Interviewer: The target is a cupin domain protein from Planctomycetia, possibly just one domain of it, and the binder is a 69-residue minibinder.

Target: MAEQGHRIETLTFKPNGRVPNSRFPVLIHRAGVTAPPGVEMADAIEETFRRHDWLNNWRELGVYDYYHFHSTTHEVLGMARGSITLQLGGEGGTVVTLAPGDVVVLPAGTSHTRLDNSPDSHMVGGYPEGRDWDLIRDEKVTEAESRAAIKLIGSLPIPARDPVTGLPMTLWRDAPRTYGIQF

Starting binder: QNSLEEVLIMLAVMFRGAASGVKNFDDFVAFVDRQKPYFFPGDEFTDEQLRLYYNYLKEKGQFKRRLRH

Modelled complex:
Amino acid sequence: MAEQGHRIETLTFKPNGRVPNSRFPVLIHRAGVTAPPGVEMADAIEETFRRHDWLNNWRELGVYDYYHFHSTTHEVLGMARGSITLQLGGEGGTVVTLAPGDVVVLPAGTSHTRLDNSPDSHMVGGYPEGRDWDLIRDEKVTEAESRAAIKLIGSLPIPARDPVTGLPMTLWRDAPRTYGIQF
Amino acid sequence: QNSLEEVLIMLAVMFRGAASGVKNFDDFVAFVDRQKPYFFPGDEFTDEQLRLYYNYLKEKGQFKRRLRH
């Protein structure tokens, strides 16, 4: 488990108009999950998430191909097969490509969309404590809904454990208390 | 303590695309109970208030089937 800490990439995104993003960094665990011999990668990823209380899992090709975010929960995505390219942080954000075993931890409020994928793309998702999730599209969110979403996001606890390592979420606990503002 | 308007907007946001399976008042109450510890810790809802929230959201068509990522 100690080896996975030094392979965590972090990305922080400021509020983008009505899209809140988060003061917490997106965490990317490159090759964060390794399937044991005879175990399918999707099964290994789901078991890893469930062991660390990231539940209410799903398996799909990937995330939706429009910019969206969640206000009622944080989210984890694990790449099981093929490849997928995401844009994080909304318009003008960061493009990342995921390979099997990679895991992305998305703080609530973080805008994301699928840009491309291989034909065999397959992902596993999860949510802390199996929380219900909402879906808010960047292009449709109103001012009042954005303010409500920010309030919901701010009410969420920091998860007890990282979905990959099972260790405390220190990179979130240590994050500045404002949404990526310079100070 | 949230105002009536604040609670309704927050609930409406929660039902954006995700709250499939709410088919009746009892389902709605169960959903709200799951949300209360995090989102409404200082609020107490009577059955009358919960029915008001439910009827408003139902009339606005907020109970949609679950979407996937």

Where is the site?

Designer: It spans a target helix bearing Ala144, Glu145, Ala148, Lys151, Leu152 and Ser155, the loop from Arg131 to Ile136, and a patch including Trp58, Tyr64 and Thr72. All structures and outcomes here are computed, not measured. Each round edits the baseline, the best binder so far.

Interviewer: Round 1 is I9L/M14L/R16H. Ile9 touches target Ala144 and Ala148, Met14 touches Thr72 and Leu152, and Arg16 bonds to Glu145 and Leu135's backbone. What is the predicted effect on binding?

Designer: Decline, and a large one. No reliable pose emerges, and no single edit can be blamed. The starting design remains the baseline.

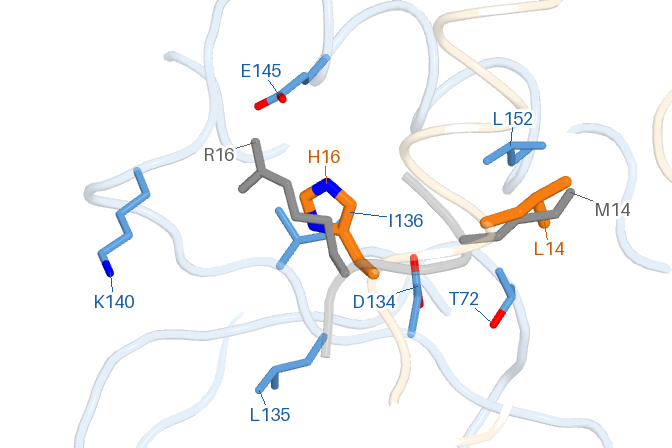
R16H and M14L near target Thr72, Leu135, Glu145 and Leu152, with old side chains gray, new ones orange and target residues blue. The close-ups each come from a single predicted structure, whose polar contacts are dashed; some don't hold up in repeat predictions, and the text doesn't count them.

Interviewer: Round 2 is A12I, in the first helix, where alanine has no steady target contact. Does it bring stronger predicted binding?

Designer: No, it matches the baseline and isn't kept. Isoleucine only grazes target Glu145, probably burying little surface.

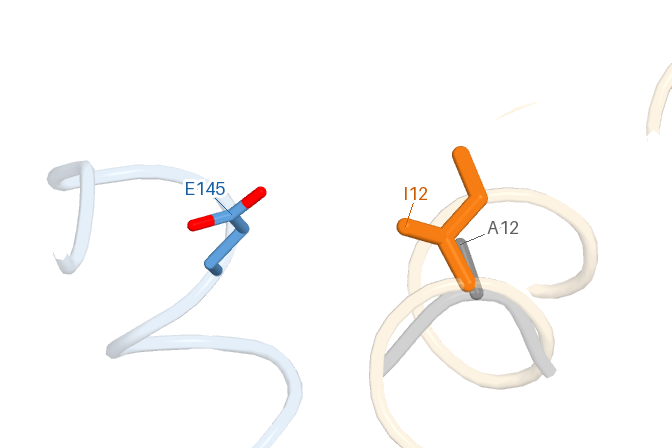
A12I beside target Glu145.

Interviewer: Round 3 is A18K. This loop alanine rests on target Trp133. I need predicted binding at least as good as the baseline's. Does it qualify?

Designer: Yes, it matches, but isn't adopted. Lysine keeps Trp133 and forms a salt bridge with target Asp132, while binder Arg34 and Gln35 lose their bonds to that aspartate. The changes may cancel.

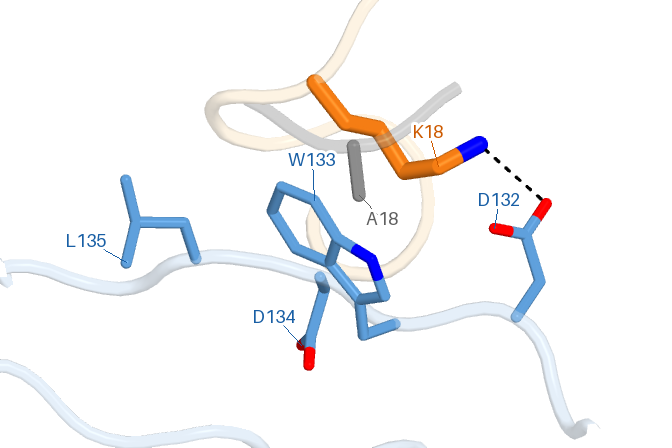
A18K with target Asp132 and Trp133.

Interviewer: Round 4 is M14E, replacing the methionine against target Thr72 and Leu152. True or false: predicted binding strengthens.

Designer: False; it gets far weaker, with no dependable pose. Pressing a charge against leucine likely costs water contacts without supplying a partner. Methionine stays.

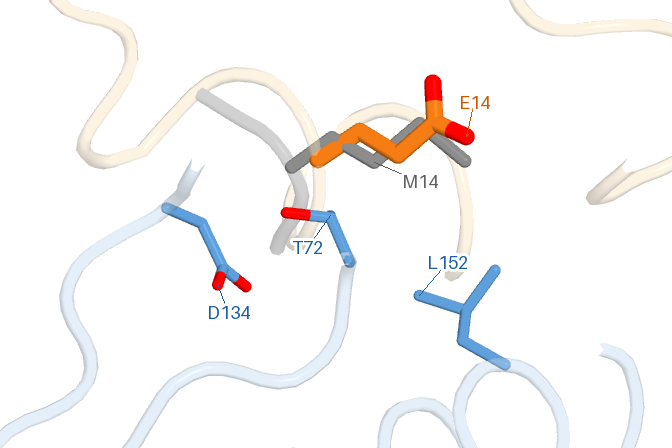
M14E near target Thr72 and Leu152.

Interviewer: Round 5 is M14E/Q35E/R68N. Besides Met14's packing, Gln35 hydrogen-bonds to target Asp132, and Arg68's backbone to Tyr64. Is predicted binding preserved?

Designer: No, it's greatly reduced, and the placement is uncertain. M14E does that alone, so we learn little about its companions.

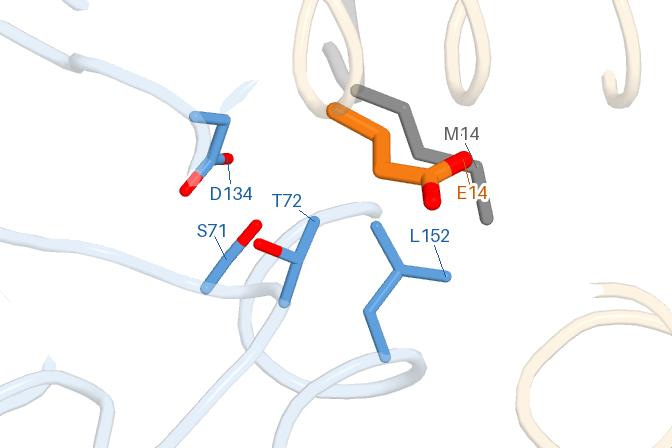
M14E with target Ser71, Thr72 and Leu152.

Interviewer: Round 6 is F31W/F39L/L67Y. Phe31 touches target Asp132 and Leu67 touches Leu135, while Phe39 lies against Thr72, Leu152, Ser155 and Leu156. A verdict on the prediction?

Designer: Decline. It's steep, leaving no convincing complex. Leucine might underfill Phe39's space, but either bulkier replacement could also be responsible.

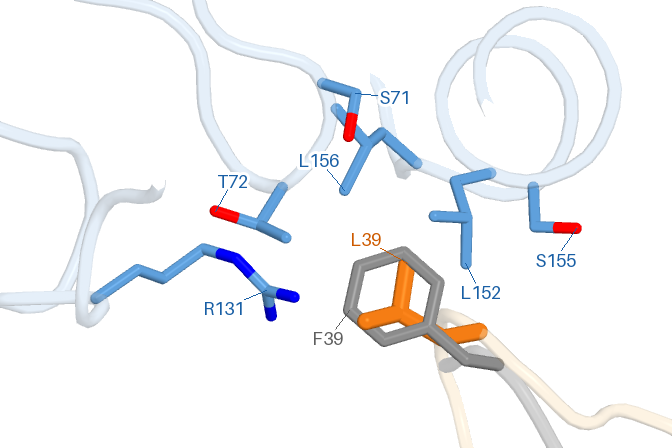
F39L among target Thr72, Leu152, Ser155 and Leu156.

Interviewer: Round 7 is E6Q/I9E/M14S. Glu6 forms a salt bridge with target Lys151, Ile9 covers Ala144 and Ala148, and Met14 meets Thr72 and Leu152. Is stronger binding predicted?

Designer: No, it weakens sharply, without a trustworthy pose. Losing a charge pair while making a greasy helix face polar plausibly explains it. The baseline stands.

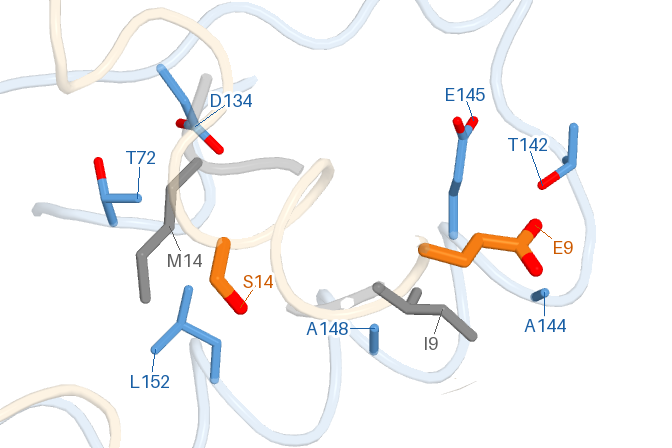
I9E and M14S near target Thr72, Ala144, Ala148 and Leu152.

Interviewer: Round 8 is D33R, in the second helix, where aspartate makes no lasting target contact. Is it predicted to at least equal the baseline?

Designer: Yes, and it surpasses it, becoming the new baseline. Arginine makes no lasting contact either, so direct contacts don't explain the gain.

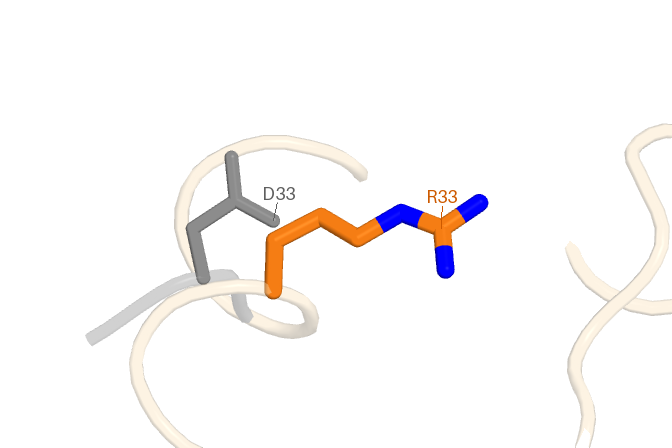
D33R, with no target residue close enough to draw.

Interviewer: Round 9 is V13A/R16L/H69Y. Val13 touches target Ile136, Glu145 and Leu152, and Arg16 pairs with Glu145. His69 now hydrogen-bonds to Trp58, Glu75, Tyr127 and, through backbone, Tyr64. True or false: predicted binding improves.

Designer: False; it falls a long way, and no pose is credible. Lost valine packing or disrupted histidine bonds could contribute, but nothing is isolated.

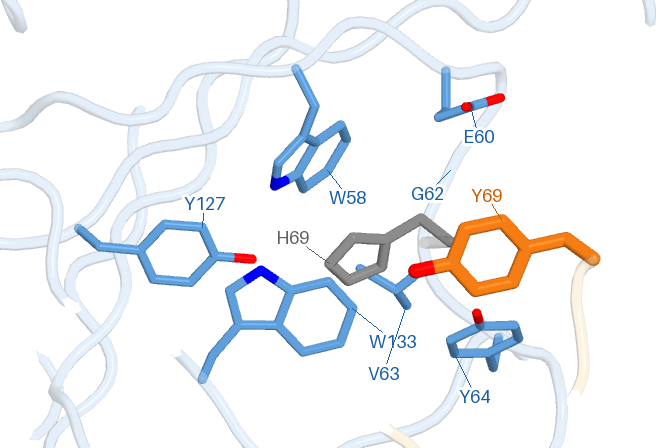
H69Y near target Trp58, Tyr64 and Tyr127, with the variant laid onto the earlier design's pose.

Interviewer: Round 10 is R16S, replacing the arginine paired with target Glu145 at the first helix's end. Does predicted binding hold up?

Designer: It's preserved and improved, so R16S joins the baseline. Serine hydrogen-bonds to target Leu135's backbone. Binder Ala18 gains a backbone bond with target Trp133, and binder Leu67 settles against that tryptophan. A short polar side chain may let the loops fit together better, outweighing the salt bridge.

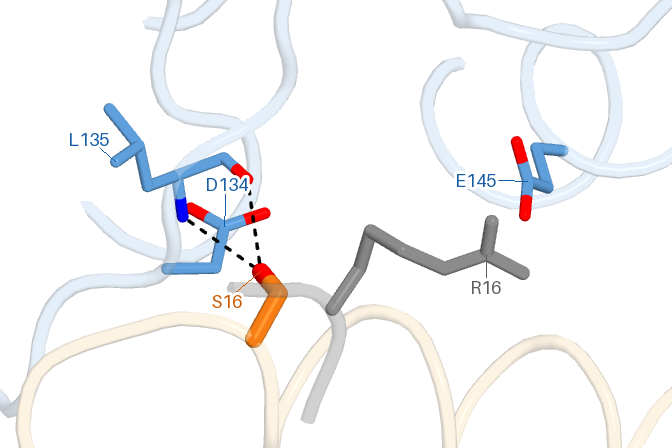
R16S with target Asp134, Leu135 and Glu145.

Interviewer: Round 11 is E6P/R34V/H69N. Glu6 pairs with target Lys151 and Arg34 with Asp132, while His69 bonds to Trp58, Glu75 and Tyr127 and touches Trp133. Your prediction?

Designer: Decline, a big one. Both salt bridges vanish, and asparagine contacts only target Tyr64. Binder Arg68 picks up target Trp58, but Phe31 and Gln35 leave target Asp132. The combined loss of polar anchors probably explains it.

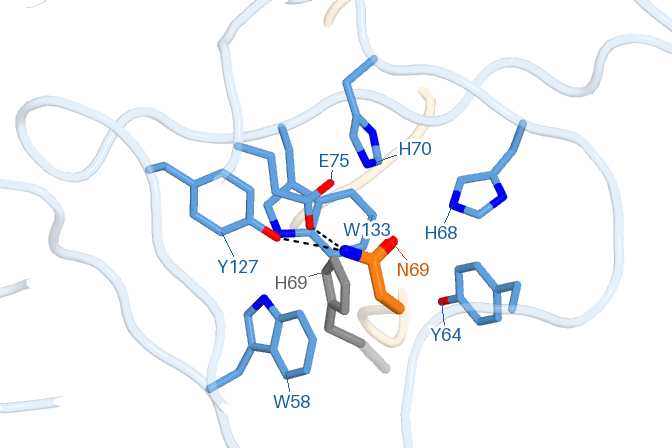
H69N among target Trp58, Tyr64, Glu75, Tyr127 and Trp133.

Interviewer: Round 12 is G17Q. This loop glycine brushes target Trp133, Asp134 and Leu135. Does predicted binding get stronger?

Designer: No, it weakens. Glutamine reaches Leu135, but binder Ala18's backbone bond and Leu67's packing with Trp133 disappear, as does His69's packing against target Trp58. The loop may need glycine's small size or backbone freedom.

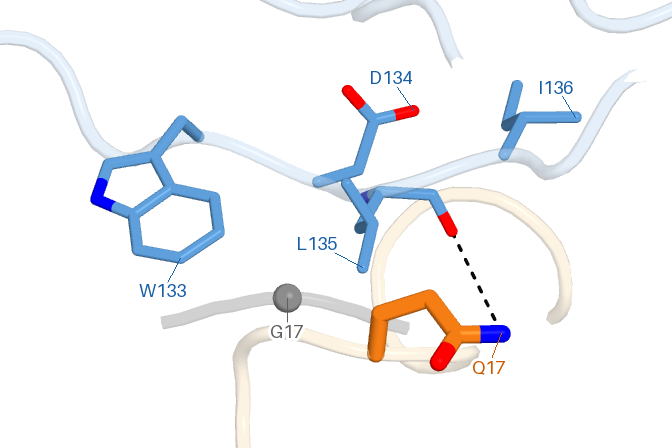
G17Q beside target Trp133, Asp134 and Leu135.

Interviewer: Round 13 is I9W/G17H/Q35Y. Ile9 touches target Ala144, Glu145 and Ala148, Gly17 skims the Trp133 loop, and Gln35 bonds to Asp132. Does the prediction reach the baseline's level?

Designer: No, it falls far short, with no clear docking position. Every replacement is bulkier, so crowding is plausible, though I can't say where.

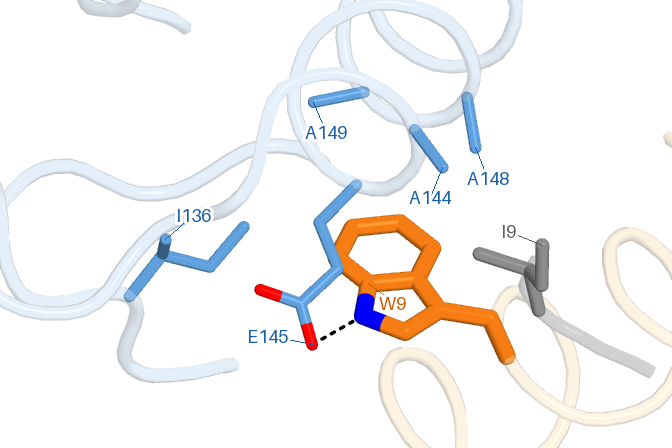
I9W near target Ala144, Glu145 and Ala148.

Interviewer: Round 14 is E6Y/G17R/F39L. Glu6 pairs with target Lys151, Gly17 borders Leu135, and Phe39 sits against Thr72, Leu152, Ser155 and Leu156. True or false: modelled binding strengthens.

Designer: False; it's much weaker, and the pose is unresolved. Charge pairing, loop shape and aromatic packing could all suffer.

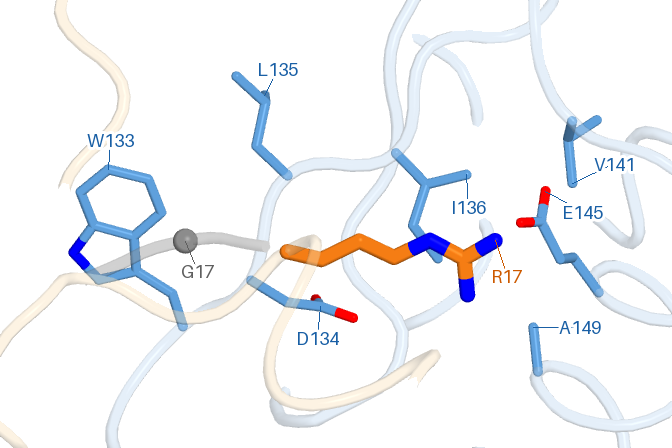
G17R near target Trp133, Asp134, Leu135 and Ile136.

Interviewer: Round 15 is G17P, at that glycine lightly touching target Trp133 through Leu135. Is predicted binding preserved?

Designer: No, it's heavily reduced. Proline makes no steady contact, and the same Trp133 and Trp58 interactions go as with glutamine. Its ring restricts the backbone, supporting the idea that this loop needs glycine's freedom. The baseline still carries just D33R/R16S.

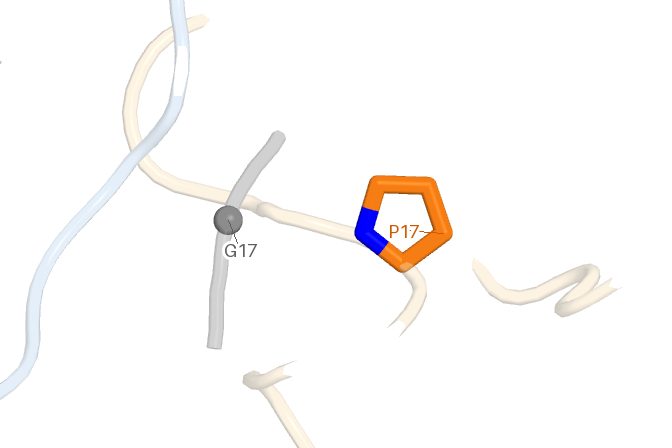
G17P, with the old binder laid onto the new pose and no target residue close enough to draw.

Interviewer: Round 16 is A12I/R34K/Y38I. Ala12 has no regular contact, Arg34 pairs with target Asp132, and Tyr38 lies against Arg131 and Pro157. The predicted effect?

Designer: Improvement, and all three edits enter the baseline. Lys34 keeps the salt bridge, Ile38 packs against target Ser155 instead, and Ile12 grazes Glu145. A12I alone was neutral earlier, which suggests the second-helix edits matter, but neither is isolated.

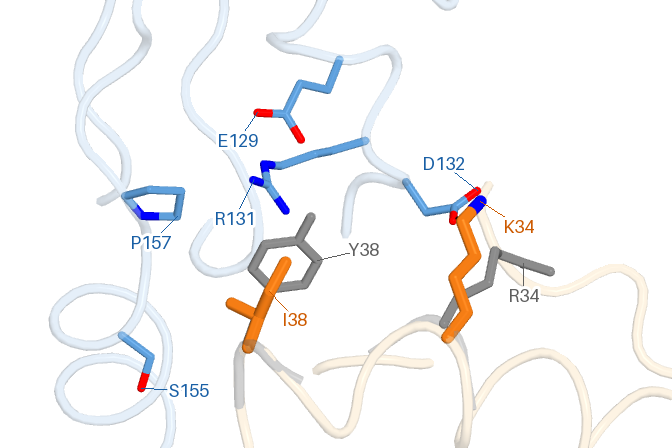
Y38I and R34K near target Arg131, Asp132, Ser155 and Pro157.

Interviewer: Round 17 is I9V/V13I/F39Y. Ile9 touches target Ala144, Glu145 and Ala148; Val13 touches Ile136, Glu145 and Leu152; Phe39 touches Thr72, Leu152, Ser155 and Leu156. Is stronger binding expected?

Designer: No, it matches the baseline, which stays. Val9 keeps the same partners, and Ile13 adds target Asp134, Ala148 and Ala149. Tyr39 hydrogen-bonds to Thr72's backbone but loses Ser155. These conservative swaps probably preserve the fit, yet the extra contacts bring no net gain.

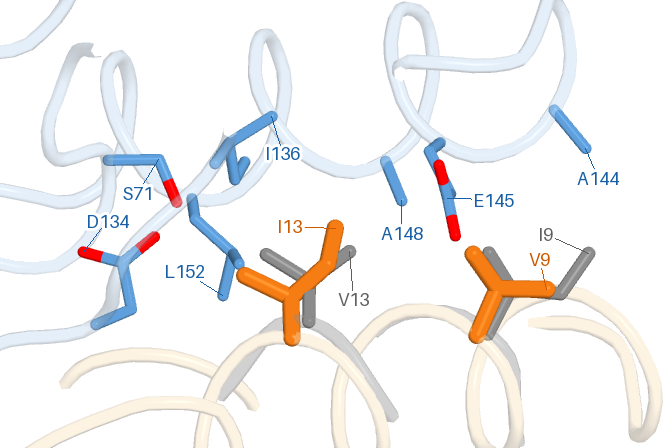
V13I and I9V near target Ile136, Ala144, Ala148 and Leu152.

Interviewer: Which design is best overall?

Designer: The round 16 binder, carrying A12I/R16S/D33R/R34K/Y38I. Its modelled interface is confident, and its predicted binding is far better than the start's.

Its sequence: QNSLEEVLIMLIVMFSGAASGVKNFDDFVAFVRKQKPIFFPGDEFTDEQLRLYYNYLKEKGQFKRRLRH

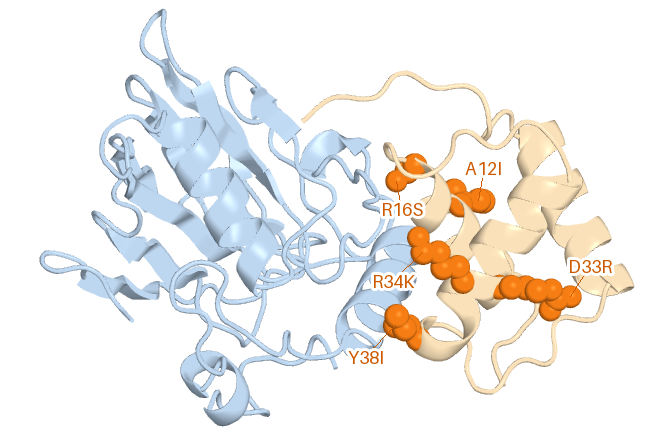
The whole final complex, with the target pale blue, the binder pale orange and side chains that differ from the start as orange spheres.

Interviewer: What does this target want from a binder?

Designer: The predictions favor nonpolar side chains at binder positions 9, 10 and 13 against the target helix, methionine at 14 against Thr72, and an aromatic ring at 39 against Leu152 and Leu156. They favor serine at 16 and glycine at 17, apparently letting Ala18 bond backbone to backbone with target Trp133. Arginine at 33 helps for unexplained reasons.

The best model also has an acid at 6 for target Lys151, a base at 34 for Asp132, isoleucine at 38 against Ser155, and histidine at 69 by Trp58 and Tyr127, though none of these is tested alone. The clearest things to avoid are glutamate at 14 and giving up Gly17, especially for proline.